The target was methionine--tRNA ligase, possibly a single domain of it: MSISYDDFKKLDLRVAKILKIEEIPGKTKIVKGEIDLGDETRDVIIGGAEFYEPEDLIGKTVIVVANLEPKKMAGVESNAMLLAADVNDKPFWLSVDPKVEPGTQIK

The starting binder was a nanobody (VHH): EVQLVESGGGLVQPGGSLTLSCAASGFAISNYNMAWYRQAPGKKRELVAYILTEDYIFYMKSVKGRFTISRDNAKNSVYLQMNSLRAEDTAVYYCAAWTNVGSGEYWGQGTLVTVSS

Predicted structure:
């Protein structure tokens, strides 16, 4: 099924930077991340936590969709999602050159 | 034990300048990501600027061009130079530190900045 360009344009895709990672009590597959979106920071849920250490994530430049409907999971309200290539349920996070500042629009 | 202590806050007129300092004790800041946050009355705490362990520096849009974060590992201190201050910069300013390894973070008690005509 194809989508229109106008449907694609509804996505708020941005460059972000992961600032902090916090373990969620009782959860091994998700962590709470604080990301820099340029003009604000947000808390997000990050999956694939069983495959990565915090030092693998903190400081990374990532691509996010920033306009998802809010969802509360494990006490964390999240309305953004990091984009990743999914290889056998392991996420490989999409990135750009770190010179590109947080908040930069992805088209 | 482990402590971050902010200083340099005060009352200043719009357009003025202040320098905030954050002195760390009980750990070496060279291995830490450092940031300044602020909280105005009735508002949530917000990030102002940060400097990561690899010296990547970023400023939130509201302060970019007016504020400068720096660190001095020899003095175990982080600074925030604030210029061209505005009334909306009025807040308690907090210094924060966290590593890339493990969990947890350290916070100071804050220093009040009031920008008032």
């Amino acid at each position: 099924m194809s989508i229109s360009y106008d449907d694609f344009k509804k996505l708020d895709l941005r460059v972000a930077k992961i600032l902090k990672i916090e373990e969620i009590p009782g959860k091994t597959k998700i962590v709470k991340g604080e990301i820099d979106l340029g003009d604000e920071t947000r808390d997000v849920i990050i999956g694939g936590a069983e495959f990565y250490e915090p030092e693998d994530l903190i400081g990374k430049t990532v691509i996010v969709v920033a306009n998802l409907e809010p969802k509360k999971m494990a006490g964390v309200e999240s309305n953004a999602m990091l984009l990743a290539a999914d290889v056998n349920d392991k996420p490989f996070w999409l990135s750009v050159d770190p010179k590109v500042e947080p908040g930069t629009q992805i088209k | 034990e482990v402590q971050l202590v902010e200083s340099g806050g005060g009352l200043v007129q719009p357009g003025g300048s202040l320098t905030l300092s954050c002195a760390a004790s009980g750990f070496a800041i060279s291995n830490y990501n450092m940031a300044w946050y602020r909280q105005a009355p009735g508002k949530k705490r917000e990030l102002v600027a940060y400097i990561l362990t690899e010296d990547y520096i970023f400023y939130m849009k509201s302060v970019k061009g007016r504020f400068t974060i720096s660190r001095d590992n020899a003095k175990n201190s982080v600074y925030l130079q604030m210029n061209s201050l505005r009334a909306e910069d009025t807040a308690v300013y907090y210094c924060a530190a966290w590593t890339n390894v493990g969990s947890g973070e350290y916070w100071g008690q804050g220093t009040l900045v009031t920008v008032s005509s």

The site covered several target strands, the loops beside them and a bit of helix. The binder's CDR2 lay against target Lys17, Leu19, Asp36 and nearby loops. CDR3 reached from target Leu19 and Lys20 to Glu55 and Ile58, and framework residues added contacts around target Lys20, Asp39, Thr41 and Glu101. Numbering is sequential along each chain and follows no antibody scheme. All structures and outcomes here were computed from predicted interfaces, and none was measured.

## Mutant 1: G102Y

Binder Gly102, in CDR3, had no consistent contact with the target. With tyrosine in its place, predicted binding was stronger. The ring lay against target Ile21, Glu22, Glu23, Val31 and Pro54, while binder Met60 lost touch with target Asp39 and Glu40. Covering a partly nonpolar patch that glycine could not reach probably outweighed that loss. This mutant became the parent sequence, the best so far and the basis for further replacements.

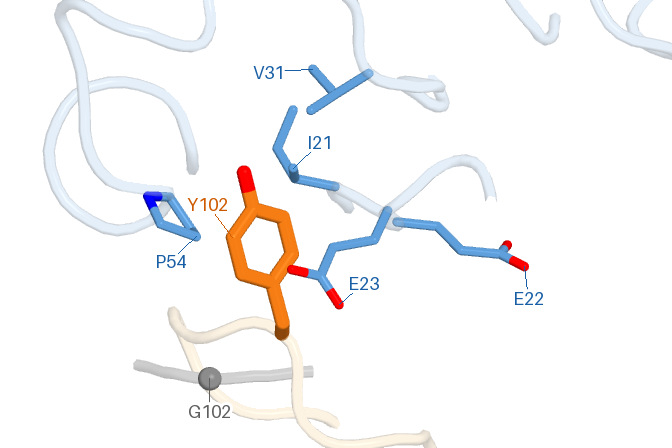
G102Y is shown with the old residue in gray, the new side chain in orange, and target Ile21, Glu22, Glu23, Val31 and Pro54 in blue. The close-ups each come from a single predicted structure, whose polar contacts are dashed; the description keeps to bonds found in a majority of the models.

## Mutant 2: L52Q

Glutamine replaced binder Leu52, a CDR2 residue resting against target Lys17. The result was a large predicted loss. The binder could no longer be placed reliably, so there were no new contacts to read. Leucine may have suited the hydrocarbon stem of the lysine better than a polar amide did.

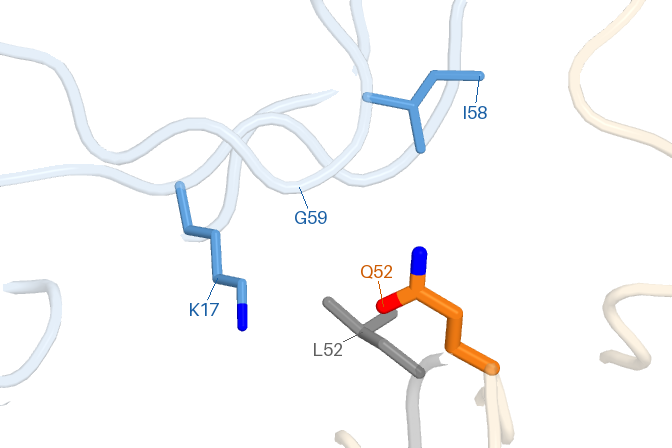
L52Q is shown beside target Lys17, Ile58 and Gly59.

## Mutant 3: Y56F

Binder Tyr56 in CDR2 also leaned on target Lys17, and phenylalanine removed only its hydroxyl. Predicted binding was weaker. The ring now met target Pro98 and Lys99. Binder Phe58 traded target Asp36 and Gly38 for Lys17, and binder Tyr102 lost target Val31. The hydroxyl seemed to help set the ring's position, although it had no hydrogen bond to the target in the parent sequence.

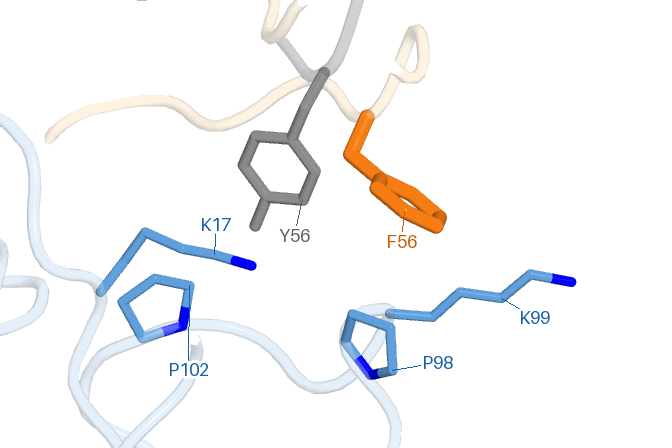
Y56F is shown with target Lys17, Pro98, Lys99 and Pro102.

## Mutant 4: N33I

Binder Asn33 in CDR1, which only grazed target Ile58, was changed to isoleucine. Predicted binding fell sharply, and no dependable complex emerged. So faint a contact did not explain the result. A branched, nonpolar side chain might have crowded the neighbouring binder loops.

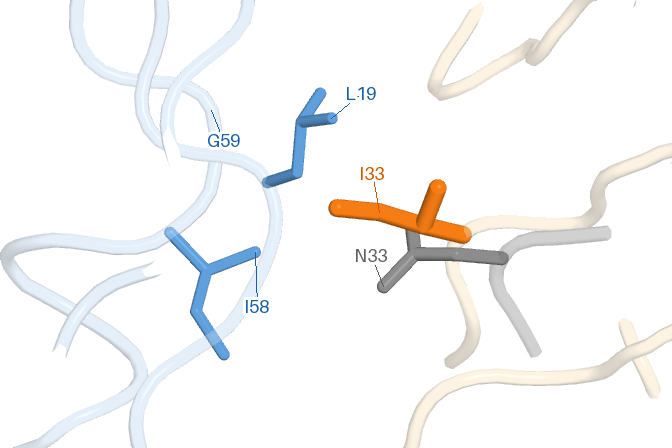
N33I is shown near target Leu19, Ile58 and Gly59.

## Mutant 5: Y102R

Arginine took the place of binder Tyr102, whose ring covered target Ile21, Glu22, Glu23, Val31 and Pro54. This brought a large predicted loss and left the binding geometry uncertain. The two glutamates might have looked like good partners for a positive charge, but the nonpolar part of the patch probably mattered more.

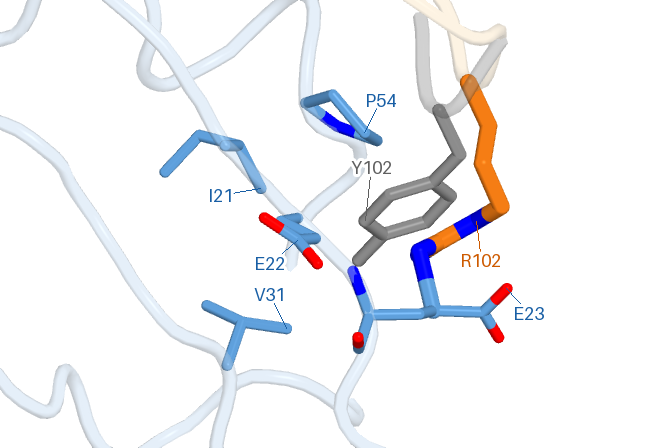
Y102R is shown against target Ile21, Glu22, Glu23, Val31 and Pro54.

## Mutant 6: N100M

Methionine replaced binder Asn100 in CDR3, which touched target Glu55 and Ile58 and shared a backbone-to-backbone hydrogen bond with Glu55. Predicted binding was much weaker, with no trustworthy placement of the binder. Methionine has the same backbone groups, so the asparagine side chain may have been holding the loop in the shape that the bond required.

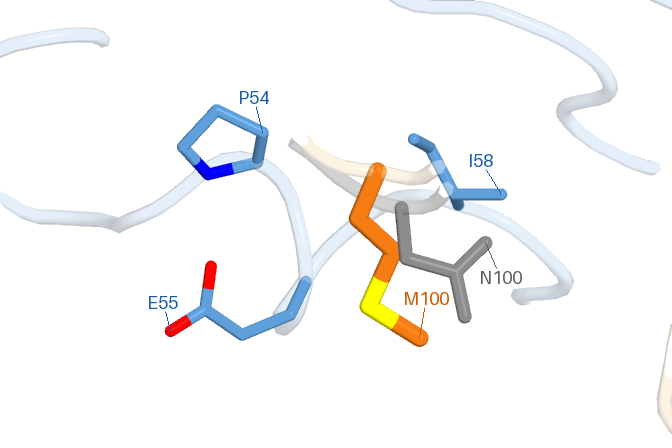
N100M is shown next to target Pro54, Glu55 and Ile58.

## Mutant 7: Y102K

Binder Tyr102, on the target patch around Ile21, Val31 and Pro54, was changed to lysine. A heavy predicted loss followed, and the model did not settle on a complex. As with arginine, a flexible chain ending in a charge was probably a poor substitute for a broad, neutral ring.

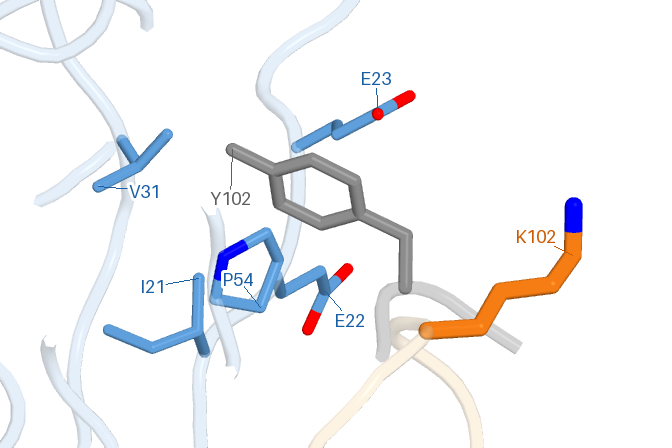
Y102K is shown with target Ile21, Glu22, Glu23, Val31 and Pro54.

## Mutant 8: Y50L

Leucine replaced binder Tyr50 in CDR2, which sat against target Leu19 and hydrogen-bonded to target Asp36. Predicted binding was essentially unchanged, and the parent sequence kept its tyrosine.

Leucine retained only the Leu19 contact, but binder Tyr56 took over the bond to Asp36 and also reached Leu19. Binder Phe58 replaced binder Leu47 against target Thr41. Meanwhile, binder Tyr37 lost its hydrogen bond to target Lys20, and binder Leu52 left target Lys17. The gains and losses apparently cancelled.

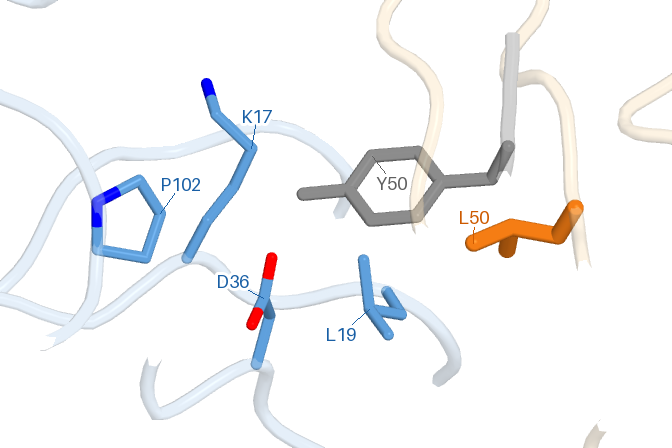
Y50L is shown among target Lys17, Leu19, Asp36 and Pro102.

## Mutant 9: Y50Q

The same binder Tyr50, which spanned target Leu19 and Asp36, became glutamine. Predicted binding was far weaker, and the complex was too uncertain to inspect. Glutamine can donate a hydrogen bond but offers little nonpolar surface. Set beside the leucine mutant, this suggested that covering Leu19 was the more important job at this position.

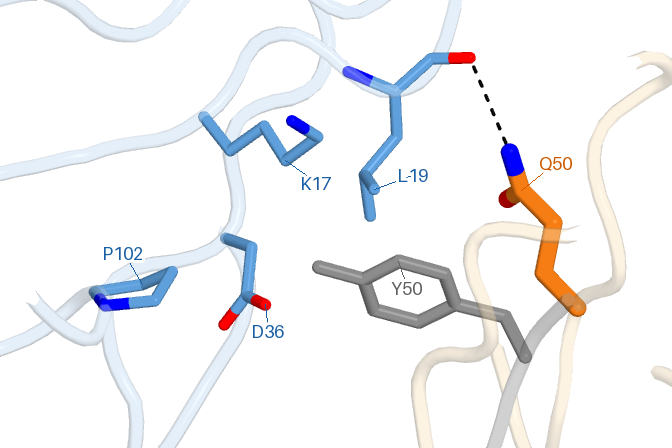
Y50Q is shown with target Lys17, Leu19, Asp36 and Pro102.

## Mutant 10: E105Y

Binder Glu105 in CDR3 lay along target Lys20 and formed a salt bridge with it. Replacing it with tyrosine caused a large predicted loss, with no reliable docking. A neutral ring could not supply the charge pair, and its bulk may also have disturbed binder Tyr37 and Trp98, which met the same lysine.

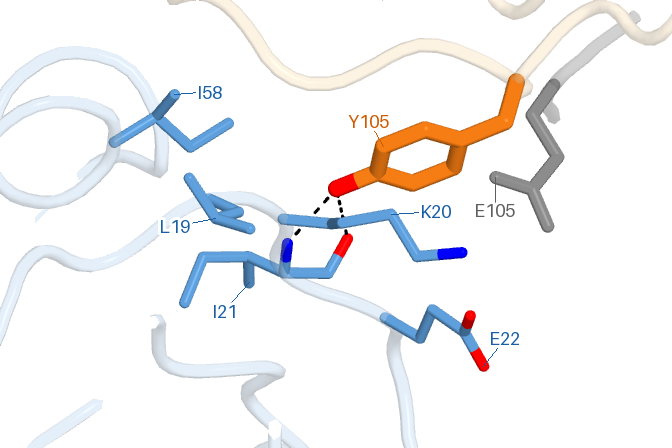
E105Y is shown near target Leu19, Lys20, Ile21, Glu22 and Ile58.

## Mutant 11: V101G

Glycine replaced binder Val101 in CDR3, which in the parent sequence only brushed target Pro54, Glu55 and Ile58. The outcome was a predicted gain. Glycine skimmed the same residues plus target Ile21, so the contacts offered little explanation. Removing a branched side chain may have let the loop relax between binder Asn100 and Tyr102. The parent sequence now carried G102Y and V101G.

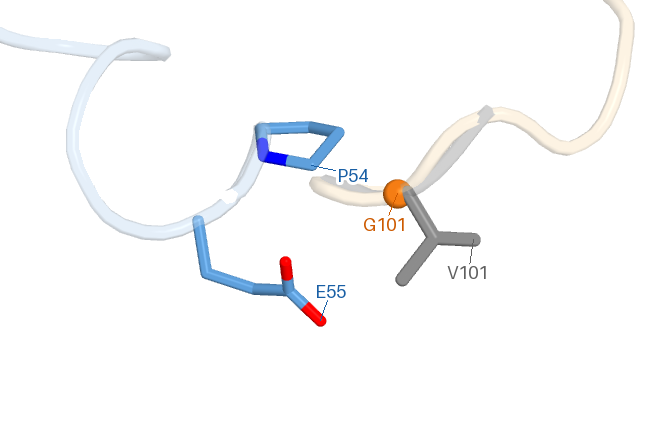
V101G is shown beside target Pro54 and Glu55.

## Mutant 12: E105D

Binder Glu105, the salt-bridge partner of target Lys20, was shortened by one methylene to aspartate. Predicted binding weakened. Both the bridge and the packing against Lys20 survived, so no missing contact accounted for the difference. The shorter side chain perhaps reached the lysine with poorer geometry, while keeping the charge plausibly made it less costly than tyrosine.

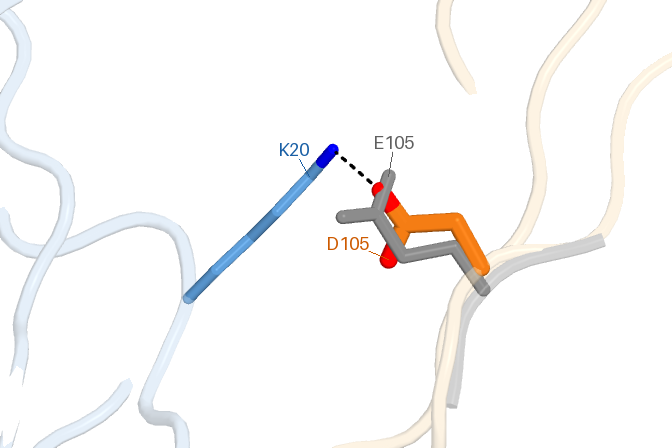
E105D is shown with target Lys20.

## Mutant 13: Y102L

Leucine replaced binder Tyr102, which still touched target Ile21, Glu22, Glu23, Val31 and Pro54. This gave a predicted loss. Leucine held on to Ile21, Glu23 and Pro54 but missed Glu22 and Val31. A smaller nonpolar side chain apparently fitted the patch without covering it as fully.

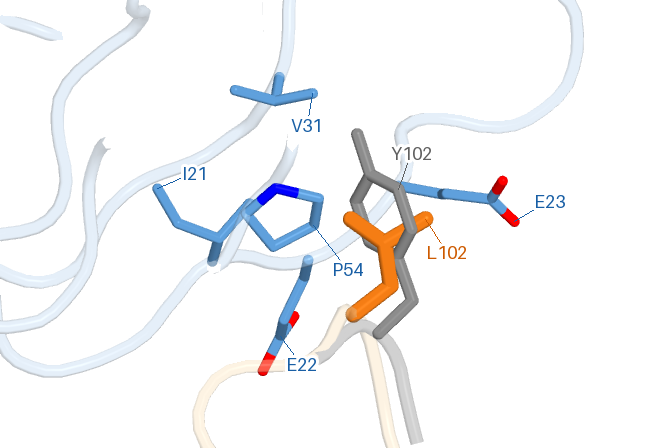
Y102L is shown against target Ile21, Glu22, Glu23, Val31 and Pro54.

## Mutant 14: Y102S

Serine stood in for binder Tyr102, retaining a hydroxyl but removing the ring that lay across the target's Ile21 and Pro54 patch. Predicted binding was weaker than for the parent sequence. Serine made no lasting target contact, much like the original glycine, which suggested that tyrosine's value lay in its reach and surface.

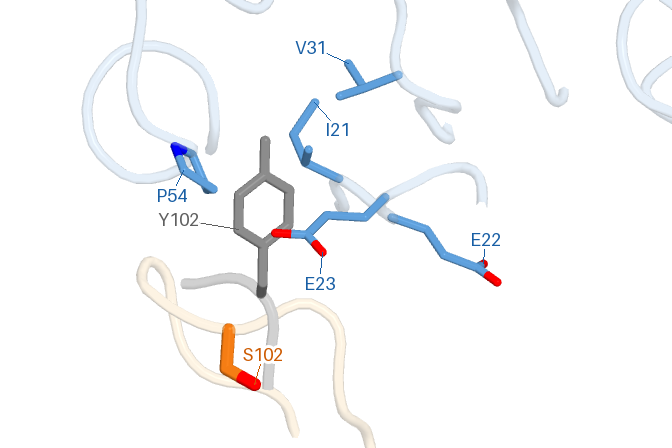
Y102S is shown near target Ile21, Glu22, Glu23, Val31 and Pro54.

## Mutant 15: N100S

Binder Asn100, against target Ile58 and bonded through its backbone to target Glu55, was changed to serine. The predicted loss was large, and the binder's position became uncertain. Neither a longer nonpolar residue nor a smaller polar one had substituted for asparagine, pointing to a need for its particular shape or amide group.

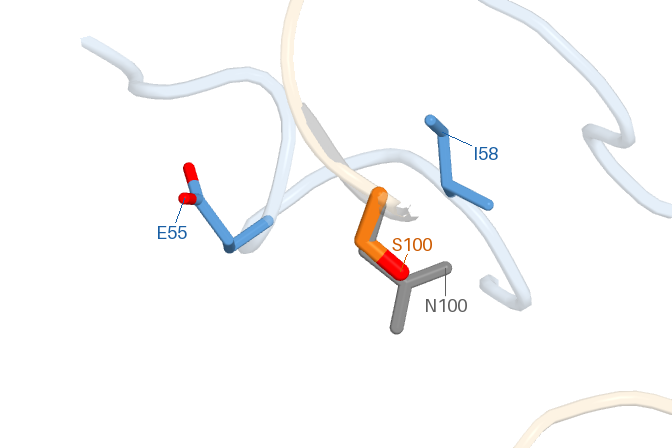
N100S is shown beside target Glu55 and Ile58.

## Mutant 16: Y50R

Arginine replaced binder Tyr50 at its contact with target Leu19 and Asp36. Predicted binding dropped steeply, leaving no credible arrangement of the two proteins. Arginine could in principle have paired with Asp36, but it would also have put a charge beside Leu19 and near target Lys17. As with glutamine, losing nonpolar cover was a likely cause.

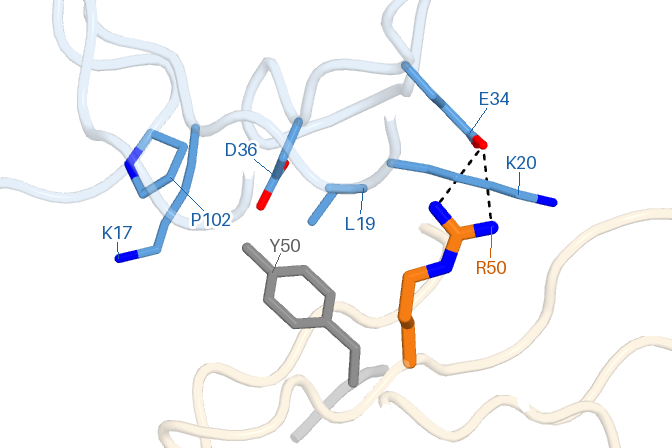
Y50R is shown among target Lys17, Leu19, Lys20, Glu34, Asp36 and Pro102.

## Mutant 17: Y102D

Aspartate replaced binder Tyr102 over target Ile21, Glu22, Glu23, Val31 and Pro54. Predicted binding was much weaker, and the complex could not be modelled with confidence. The acid probably left the patch uncovered while repelling the glutamates. Every charged residue tried here had cost more than neutral leucine or serine.

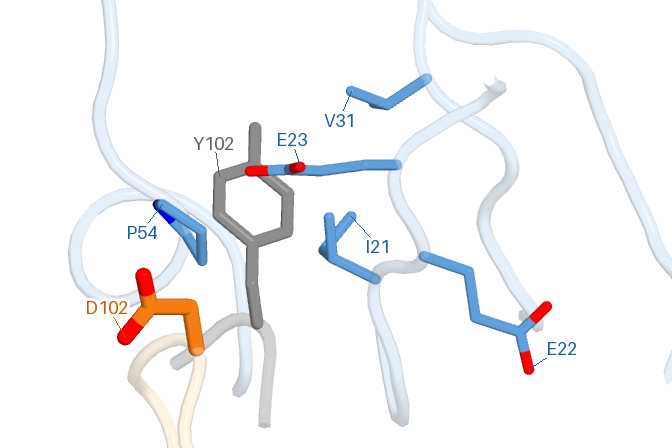
Y102D is shown with target Ile21, Glu22, Glu23, Val31 and Pro54.

## Mutant 18: F58N

Asparagine replaced binder Phe58 in CDR2, whose ring rested on target Asp36, Gly38, Glu101 and Pro102. Predicted binding was much stronger. Asn58 hydrogen-bonded to Asp36 and stayed against Pro102, and binder Lys61 gained a backbone-to-backbone hydrogen bond with target Gly38. Binder Glu105 also came close to target Glu22, a potentially repulsive pairing.

A small amide probably suited this acidic surface better than a phenyl ring did, and may have let the backbones approach each other. F58N joined G102Y and V101G in the parent sequence.

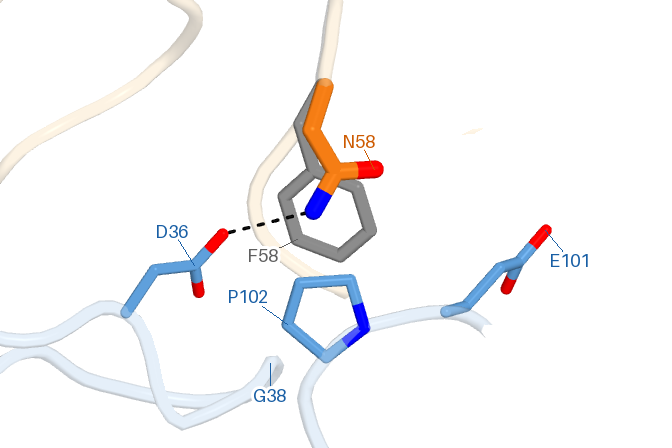
F58N is shown with target Asp36, Gly38, Glu101 and Pro102.

## Mutant 19: I29V

Binder Ile29 in CDR1, which had no persistent target contact, was trimmed to valine. Predicted binding stayed about level. Valine also made no regular contact, and although binder Glu105 was no longer close to target Glu22, that brought no evident benefit. The position was probably too far from the interface for so small a replacement to matter, and Ile29 was kept.

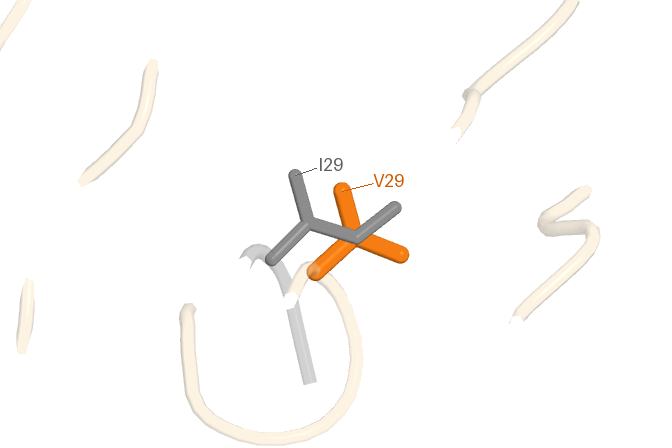
I29V is shown with no target residue close enough to be drawn.

## The resulting design

The best design of the series was mutant 18, carrying V101G, G102Y and F58N. Its interface was modelled with confidence, and its predicted binding was much stronger than that of the starting nanobody.

Its sequence was: EVQLVESGGGLVQPGGSLTLSCAASGFAISNYNMAWYRQAPGKKRELVAYILTEDYINYMKSVKGRFTISRDNAKNSVYLQMNSLRAEDTAVYYCAAWTNGYSGEYWGQGTLVTVSS

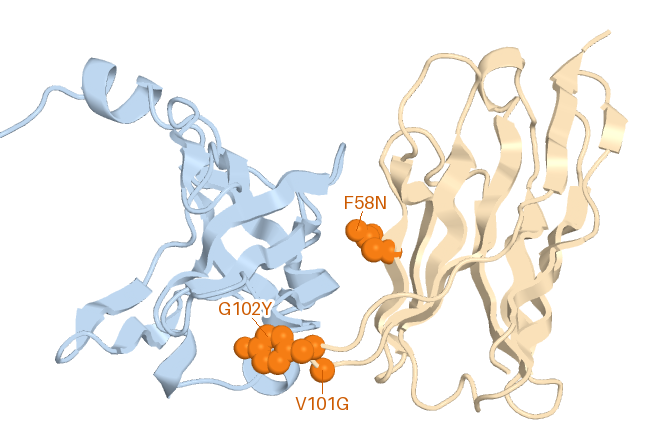
The whole final complex is shown with the target in pale blue, the binder in pale orange and the side chains that differ from the start as orange spheres.

## What the predictions favored

In CDR3, the predictions favored a large, neutral aromatic residue at binder position 102, with tyrosine covering target Ile21, Val31, Pro54 and the adjacent glutamates. Glycine was preferred to valine at binder position 101, and asparagine did best at 100, beside target Glu55. Binder position 105 called for glutamate, apparently for both its charge and its reach toward target Lys20.

In CDR2, they favored nonpolar surface at binder position 50, from tyrosine or leucine, against target Leu19. Position 58 did better with asparagine, a small hydrogen-bond donor for target Asp36, than with phenylalanine. Binder Tyr56 was worth keeping against target Lys17. Binder Leu52 and the CDR1 residue Asn33 were also worth keeping, although neither was a steady contact in the final complex.

Other binder residues supported the final interface but were never varied. Trp98 hydrogen-bonded to the backbone of target Leu19, Tyr37 to target Lys20 and the Lys61 backbone to target Gly38, while Lys64 formed a salt bridge with target Glu101.

The binder replacements to avoid, by these predictions, were a charge of either sign at 102, glutamine or arginine at 50, glutamine at 52, isoleucine at 33, methionine or serine at 100, and tyrosine at 105. In particular, a nearby acidic target residue was not reason enough to add a positive charge where the binder was covering nonpolar surface.